Changes to a nanobody against the UPF0102 protein A3H36_05235

The nanobody covered a surface of the Terrabacteria group protein A3H36_05235 where a helical stretch and its neighboring loops met a strand near the C-terminus. Leucine, valine and phenylalanine gave this surface a hydrophobic character, with acidic residues close by.

Target sequence: MPHDRRLFGDAGERAAEHELVRRGMRVLARNARTRYGEIDLICHDGRGFVFVEVKTRRASSFVSALEAVDGLKLTRLTHLAEAWLALHGSRSANWRLAVLALTVSGGRATAELLDVEG

Starting nanobody: QVQLQESGGGLVQAGGSLRLSCAASGTNFTLNNMGWYRQAPGKERELVAGINIGGIKVYADSVKSRFTISRDNAKNTVYLQMNSLKPEDTAVYYCAATRRGGGVIGYWGQGTQVTVSS

A model of the two together, with the target as the first chain:
């Protein structure tokens, strides 16, 4: 599946990783692919896996946060998470989906981490 | 013509519950992402919960498991069920709707005050 990842390229990806690490997560994979598509980051927060979509905008976090729900497809993300876990020997592990909404302005980034619930 | 009208706010003791409603008029919002934002005194407006047209829900970490967003397309209405309320949930709560595909918020309600006393 094509993705919206490249609006800010490597700088946006680095900002996302730094924020997730600051929140206590360990980054396990970047731009992971399965037959169900790609996900931006796969992390572990000590209690389980966190499958993270990153949405980056130059707009205020106010607008970017609600935009984070646009285009999400729970079925695709669920199948992607299950496929990745199966391939990595972790089929029965705890996991969840999240969206990291980044707003970049003037070289600074602000972030909101949103839990996805189906 | 197009309006979002919030209701259900008020004063409640900590640990209590409220249900906010956002009735839409002037157009059908079943094809829009919808959300609840809040703004406390001295703070920026933040997304509390969002729901896309496919029914996927996202929540700010601070309200996860305590708040539930839902929509009733037949009534053109979005709800926020708020349980286990805390004083830090005190804010004006705004209903918002985006245009499909763009994610830009095109509509806001006027807000409803929620005050949680200890």
């Amino acid at each position: 599946m094509p993705h919206d990842r490249r609006l800010f390229g490597d700088a946006g990806e680095r900002a996302a990783e730094h924020e997730l690490v600051r929140r206590g997560m360990r980054v396990l994979a970047r731009n992971a692919r399965t037959r169900y598509g790609e996900i931006d980051l796969i992390c572990h927060d000590g209690r389980g896996f966190v499958f993270v979509e990153v949405k980056t905008r130059r707009a205020s976090s106010f607008v970017s946060a609600l935009e984070a729900v646009d285009g999400l497809k729970l079925t695709r993300l669920t199948h992607l998470a299950e496929a990745w876990l199966a391939l990595h020997g972790s089929r029965s592990a705890n996991w969840r989906l999240a969206v990291l909404a980044l707003t970049v302005s003037g070289g600074r980034a602000t972030a909101e981490l949103l839990d996805v619930e189906g | 013509q197009v309006q979002l009208q919030e209701s259900g706010g008020g004063l409640v003791q900590a640990g209590g519950s409220l249900r906010l409603s956002c009735a839409a008029s002037g157009t059908n919002f079943t094809l829009n992402n919808m959300g609840w934002y809040r703004q406390a005194p001295g703070k920026e407006r933040e997304l509390v919960a969002g729901i896309n047209i496919g029914g996927i829900k996202v929540y700010a970490d601070s309200v996860k498991s305590r708040f539930t967003i839902s929509r009733d397309n037949a009534k053109n209405t979005v709800y926020l069920q708020m349980n286990s309320l805390k004083p830090e949930d005190t804010a004006v709560y705004y209903c918002a709707a985006t245009r499909r595909g763009g994610g830009v918020i095109g509509y806001w309600g006027q807000g409803t005050q929620v005050t949680v006393s200890s």

All structures and binding effects here are computational estimates that have not been tested experimentally. Numbering is sequential along each chain and follows no antibody scheme.

At the start, the nanobody's framework residues Tyr37 and Leu47 lay against target Leu66, and its Asn33 hydrogen-bonded to target Asp70. In CDR2, the backbones of Lys57 and Tyr59 paired with those of target Glu117 and Asp115. Each round was built on and compared with the best design so far, called the reference.

Round 1. Calculations indicated that Y59P+I105L strongly disfavored complex formation. Tyr59 had bonded to the target strand and Ile105 had touched target Leu66, but the variant could not be placed reliably. Proline lacks an amide hydrogen and may have disrupted the strand pairing, although its effect was not isolated.

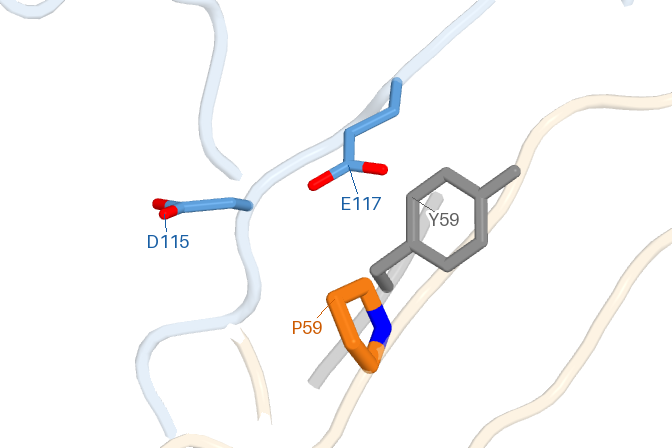
Y59P near target Asp115 and Glu117, with the old side chain gray, the new one orange and target residues blue. Here and below, any dashes link polar atoms that lie close in one sampled model; the text follows the consensus of the predictions, so the two can differ.

Round 2. Once G101R was made, the predicted interaction stayed about the same. Neither glycine nor arginine held a steady target contact at this CDR3 position, so the added charge apparently found no partner. The starting design remained the reference.

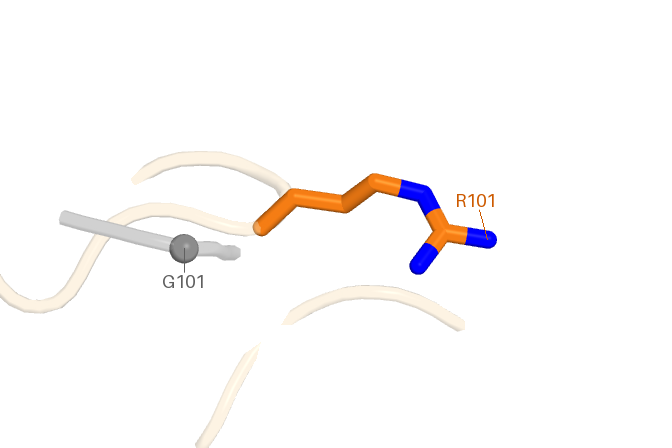
G101R, with the old binder overlaid on the new pose and no target residue near enough to draw.

Round 3. The V58Y+G103H variant underperformed the reference in predicted binding. Val58 had nestled against target Val69, Leu114 and Val116. Tyrosine traded the Val69 packing for Ala65 and Leu66, and hydrogen-bonded to the target backbone at Ala65 and Val69. His103 leaned on target Val63 and Glu67, which glycine had only grazed, and binder Asp61 gained a salt bridge to target Arg96. These added contacts did not explain the decline.

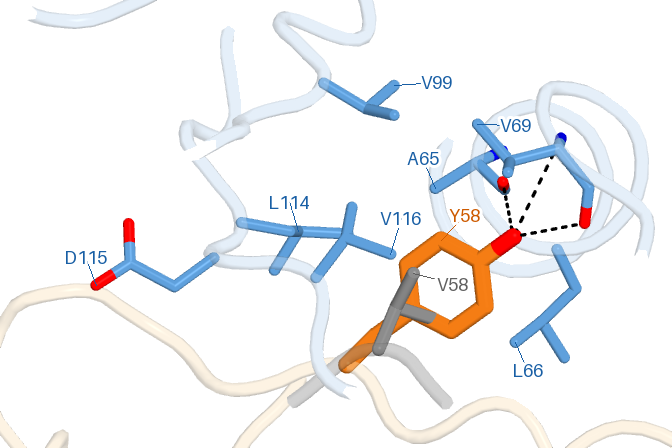
V58Y among target Ala65, Leu66, Val69, Leu114 and Val116.

Round 4. With T30S+T98S in place, the target was predicted to be engaged better, and this became the reference. Position 30 in CDR1 had no steady contact before or after. In CDR3, Thr98 had rested on target Leu66, whereas serine only brushed target Val63. Removing a methyl group may have eased the fit, but either change could have been responsible.

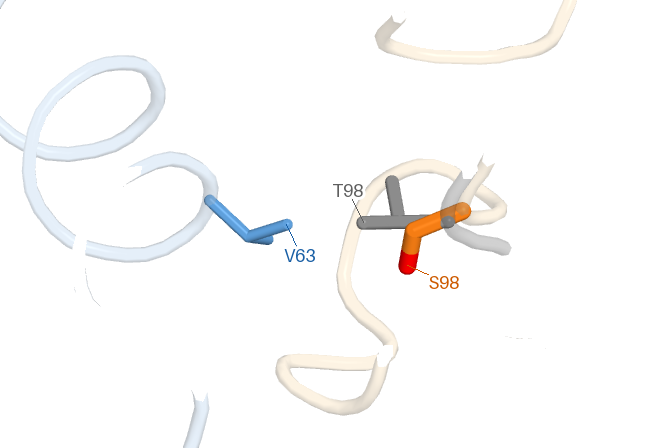
T98S near target Val63, with the old binder overlaid on the new pose.

Round 5. M34Y+G35R was calculated to disfavor complex formation heavily. Neither original CDR1 residue had held a steady target contact, and the variant gave no trustworthy binding arrangement. These positions normally face the nanobody core and the framework surface, respectively, so added bulk could have disturbed either the fold or the interface.

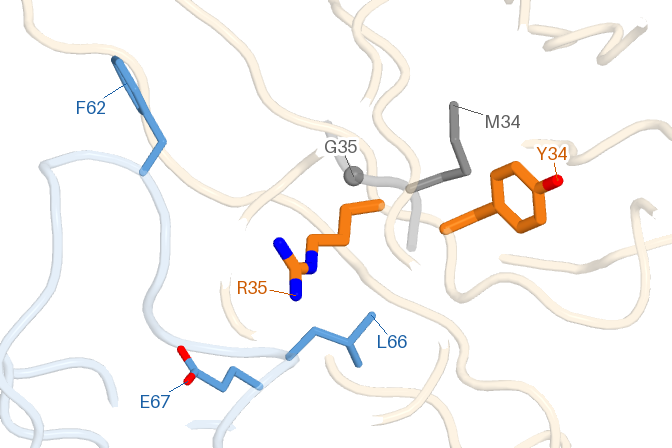
M34Y+G35R near target Phe62, Leu66 and Glu67.

Round 6. Once N52G+Y59W was made, the modeled interaction was undermined. Asn52 only grazed target Leu66 in this reference, as did glycine. Trp59 kept tyrosine's backbone bond to target Asp115 and its contact with Glu117. Nearby, binder Ile56 gained target Leu66, but Val58 lost its packing against target Leu114, as did Lys64 against target Asp115. This suggested a poorer seat along the strand.

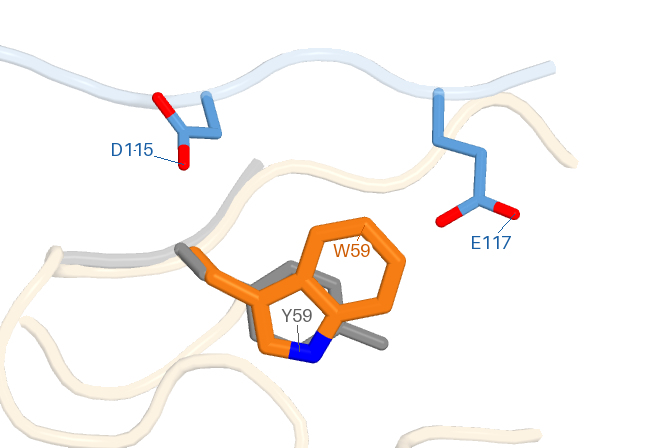
Y59W beside target Asp115 and Glu117.

Round 7. Predicted binding of G55I+G102S fell short of the reference. Ile55 settled against target Gly118, which glycine had hardly reached, while Ser102 lost a faint contact with target Glu67. Both changes replaced loop glycines, so restricted backbone geometry may have cost more than the new contact returned.

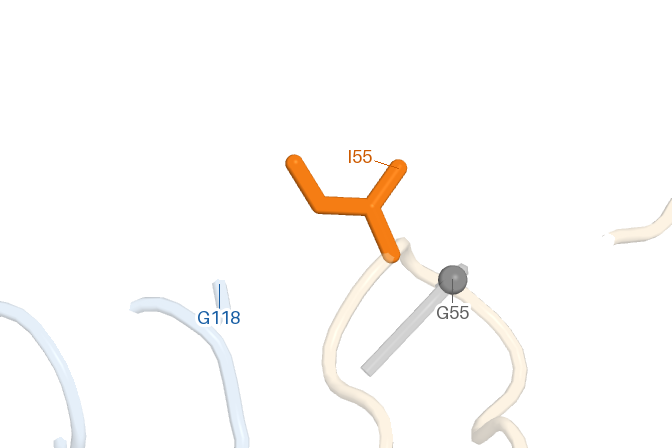
G55I beside target Gly118.

Round 8. With G55H+Y59S in place, predicted engagement matched the reference, which was retained. His55 barely reached target Gly118, like glycine before it. Ser59 gave up the packing against target Glu117 but kept the backbone bond to Asp115, suggesting that the aromatic ring was dispensable, at least in this combination.

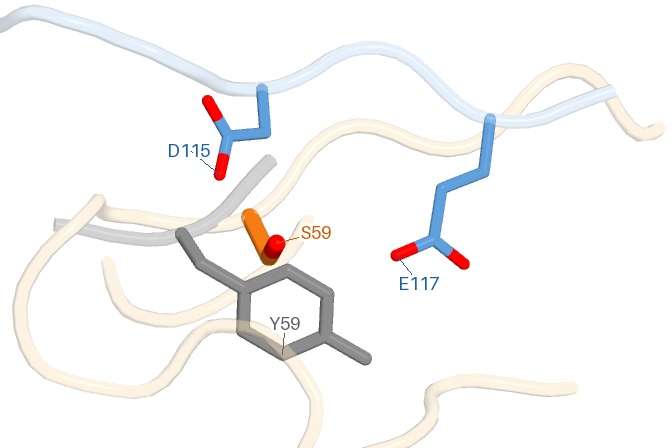
Y59S beside target Asp115 and Glu117.

Round 9. Calculations indicated that I105A favored complex formation, and it was carried forward. Ile105 in CDR3 had lain against target Phe62 in the reference, whereas alanine made no steady contact. The lost contact did not explain the gain, though a smaller side chain may have let the surrounding surfaces fit more comfortably.

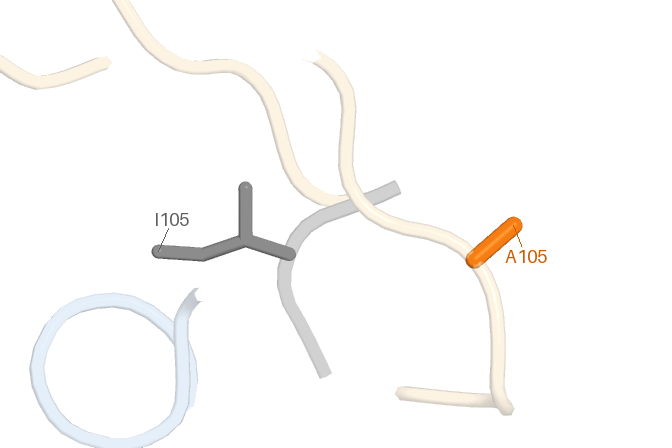
I105A, with the old binder overlaid on the new pose and no target residue near enough to draw.

Round 10. Once V58L+G106R was made, the predicted interaction was severely weakened. Leu58 kept target Leu114 and Val116 but exchanged Val69 for Ala65 and Leu66. Arg106 lost glycine's light touch on target Val63. The nanobody shifted, bringing its Tyr37 and Leu47 onto target Phe62 and breaking the hydrogen bond from its Asn33 to target Asp70. Either larger side chain might have caused the displacement.

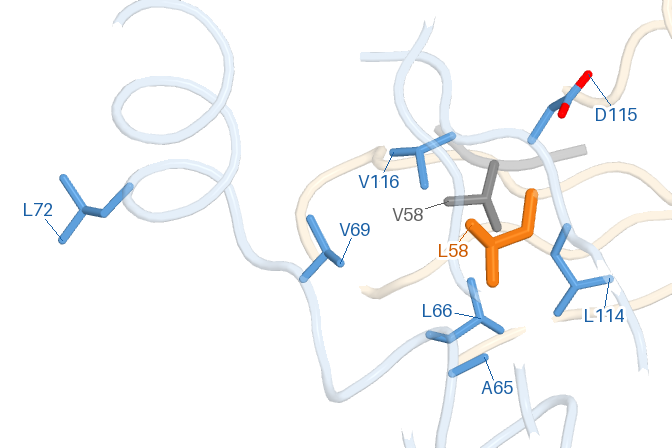
V58L among target Ala65, Leu66, Val69, Leu114 and Val116.

Round 11. The N28I+R100S variant outperformed the reference in predicted binding and replaced it. Position 28 had no steady target contact in either form. Arg100 had only skimmed target Asp70, whereas serine hydrogen-bonded to it. A short hydroxyl side chain plausibly suited the distance to this carboxylate better than a long, flexible cation, although N28I may also have contributed.

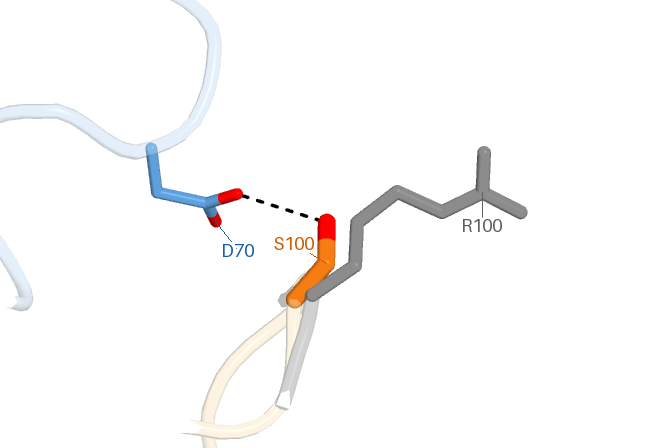
R100S beside target Asp70.

Round 12. With N52G+S98I in place, modeled engagement was far worse. In this reference Asn52 packed against target Val69 and hydrogen-bonded to its backbone, and glycine left only a slight touch. Ser98 by now rested on target Leu66, while isoleucine also spread onto Val63 and Glu67. Binder Tyr37 lost its bond to the target Leu66 backbone, and Asn33 lost packing against target Val69 and Asp70. A gap at 52, crowding at 98, or both could have been responsible.

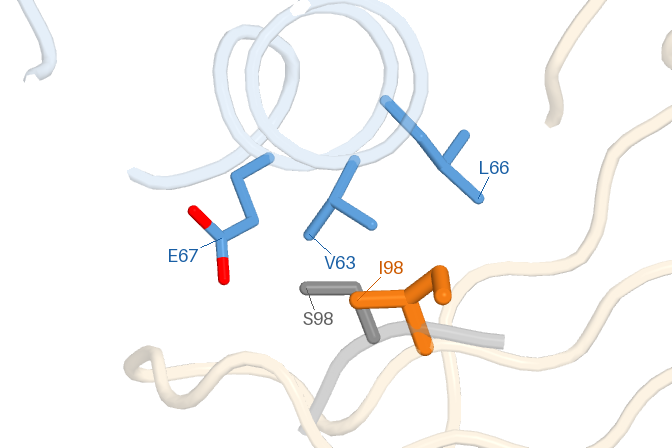
S98I among target Val63, Leu66 and Glu67.

Round 13. G35R+I56L strongly disfavored complex formation in the calculations. Gly35 had just reached target Leu66, and Ile56 had lain against target Leu72 and Leu74. No reliable placement emerged for the variant. Its resemblance to round 5 pointed to arginine crowding the interface, though neither round isolated it.

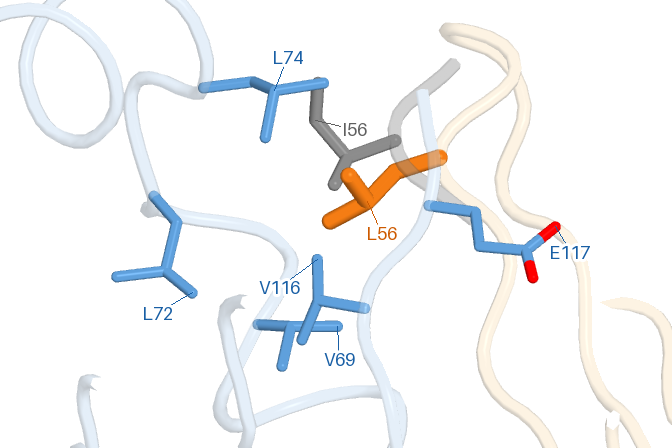
I56L near target Val69, Leu72, Leu74, Val116 and Glu117.

Round 14. Once Y59M was made, the predicted interaction weakened. Methionine preserved both the backbone bond to target Asp115 and the packing against Glu117, so the contacts offered no explanation. Losing the ring was an incomplete answer too, since serine had been tolerated alongside G55H.

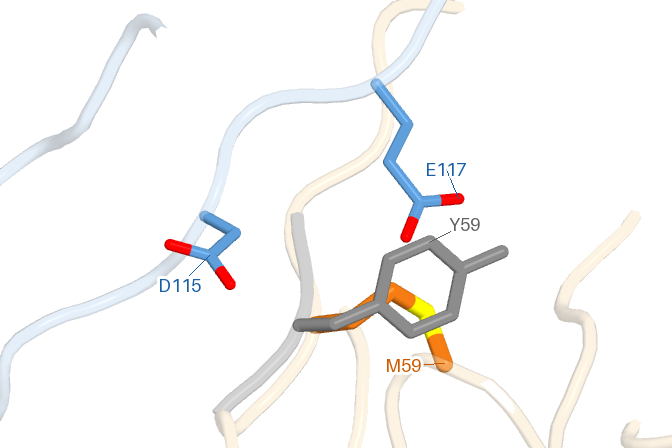
Y59M beside target Asp115 and Glu117.

Round 15. Computed binding of the G35Q variant fell far below the reference. Where glycine had merely grazed target Leu66, glutamine pressed against it and hydrogen-bonded to target Ser64. However, binder Asn33 lost its contacts with target Val69 and Asp70, including the hydrogen bond. This lone change supported the inference that the target needed the space glycine left open.

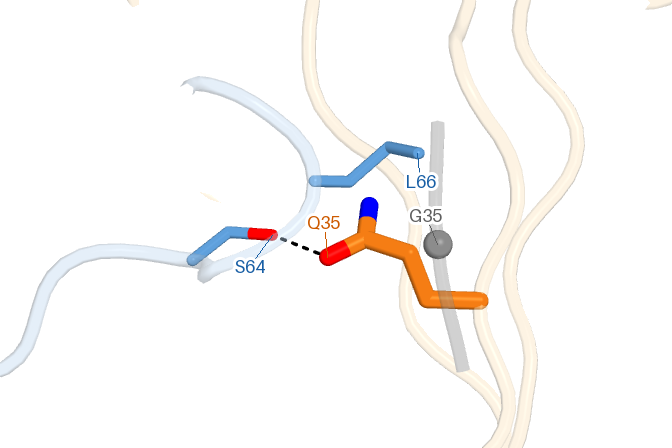
G35Q beside target Ser64 and Leu66.

Round 16. With N52T+I53T in place, the target was predicted to be engaged better, and both changes were kept. Thr52 retained packing against target Val69 without asparagine's hydrogen bond, while position 53 had no steady contact either way. Binder Asn33 lost packing against target Val69 and Asp70 but still bonded to Asp70. Threonine's methyl group may have suited the valine, but the contacts did not clearly account for the gain.

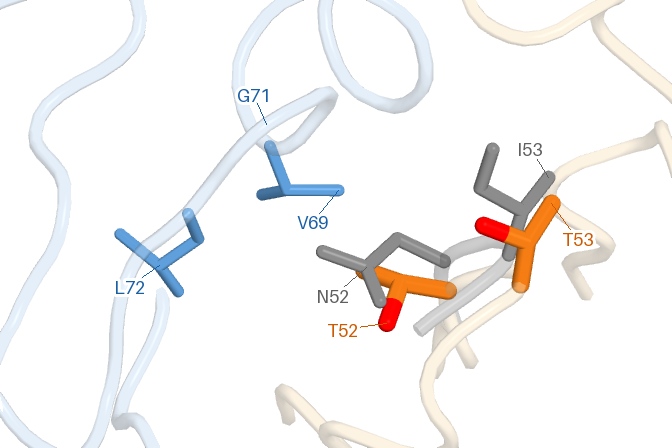
N52T+I53T near target Val69, Gly71 and Leu72.

The best design came from round 16 and carried N28I+T30S+N52T+I53T+T98S+R100S+I105A. It was predicted to bind far better than the starting nanobody, with a confidently modeled interface.

Final nanobody: QVQLQESGGGLVQAGGSLRLSCAASGTIFSLNNMGWYRQAPGKERELVAGITTGGIKVYADSVKSRFTISRDNAKNTVYLQMNSLKPEDTAVYYCAASRSGGGVAGYWGQGTQVTVSS

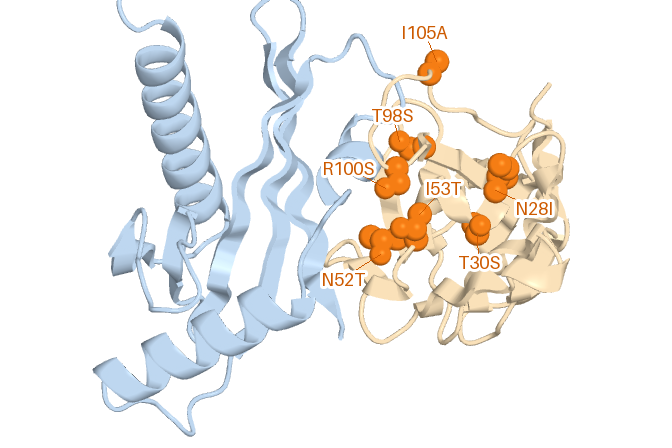
The final complex, with the target pale blue, the nanobody pale orange and side chains that differ from the start as orange spheres.

Overall, the predictions favored hydrophobic cover from both framework and CDR2: Tyr37 on target Val63 and Leu66, Leu47 on target Ala65 and Leu114, Trp108 on target Phe62, Ile56 on target Leu72 and Leu74, and a compact Val58 among target Val69, Leu114 and Val116. Polar anchoring came from the backbones of binder Lys57 and Tyr59 along the target strand, and from Asn33, Ser100 and the Gly101 backbone around target Asp70.

Elsewhere on the binder, the predictions favored small residues: glycine at 35, alanine at 105 and, on the evidence of paired changes, threonine at 52 and serine at 98 and 100. They argued most directly against bulk at 35 and methionine at 59. Proline or tryptophan at 59, glycine at 52 and larger residues at 58 or 98 also appeared in poorer designs, though always with another change. Extra contacts were a poor bargain when they came with the loss of the hydrogen bonds to target Asp70 or the Leu66 backbone.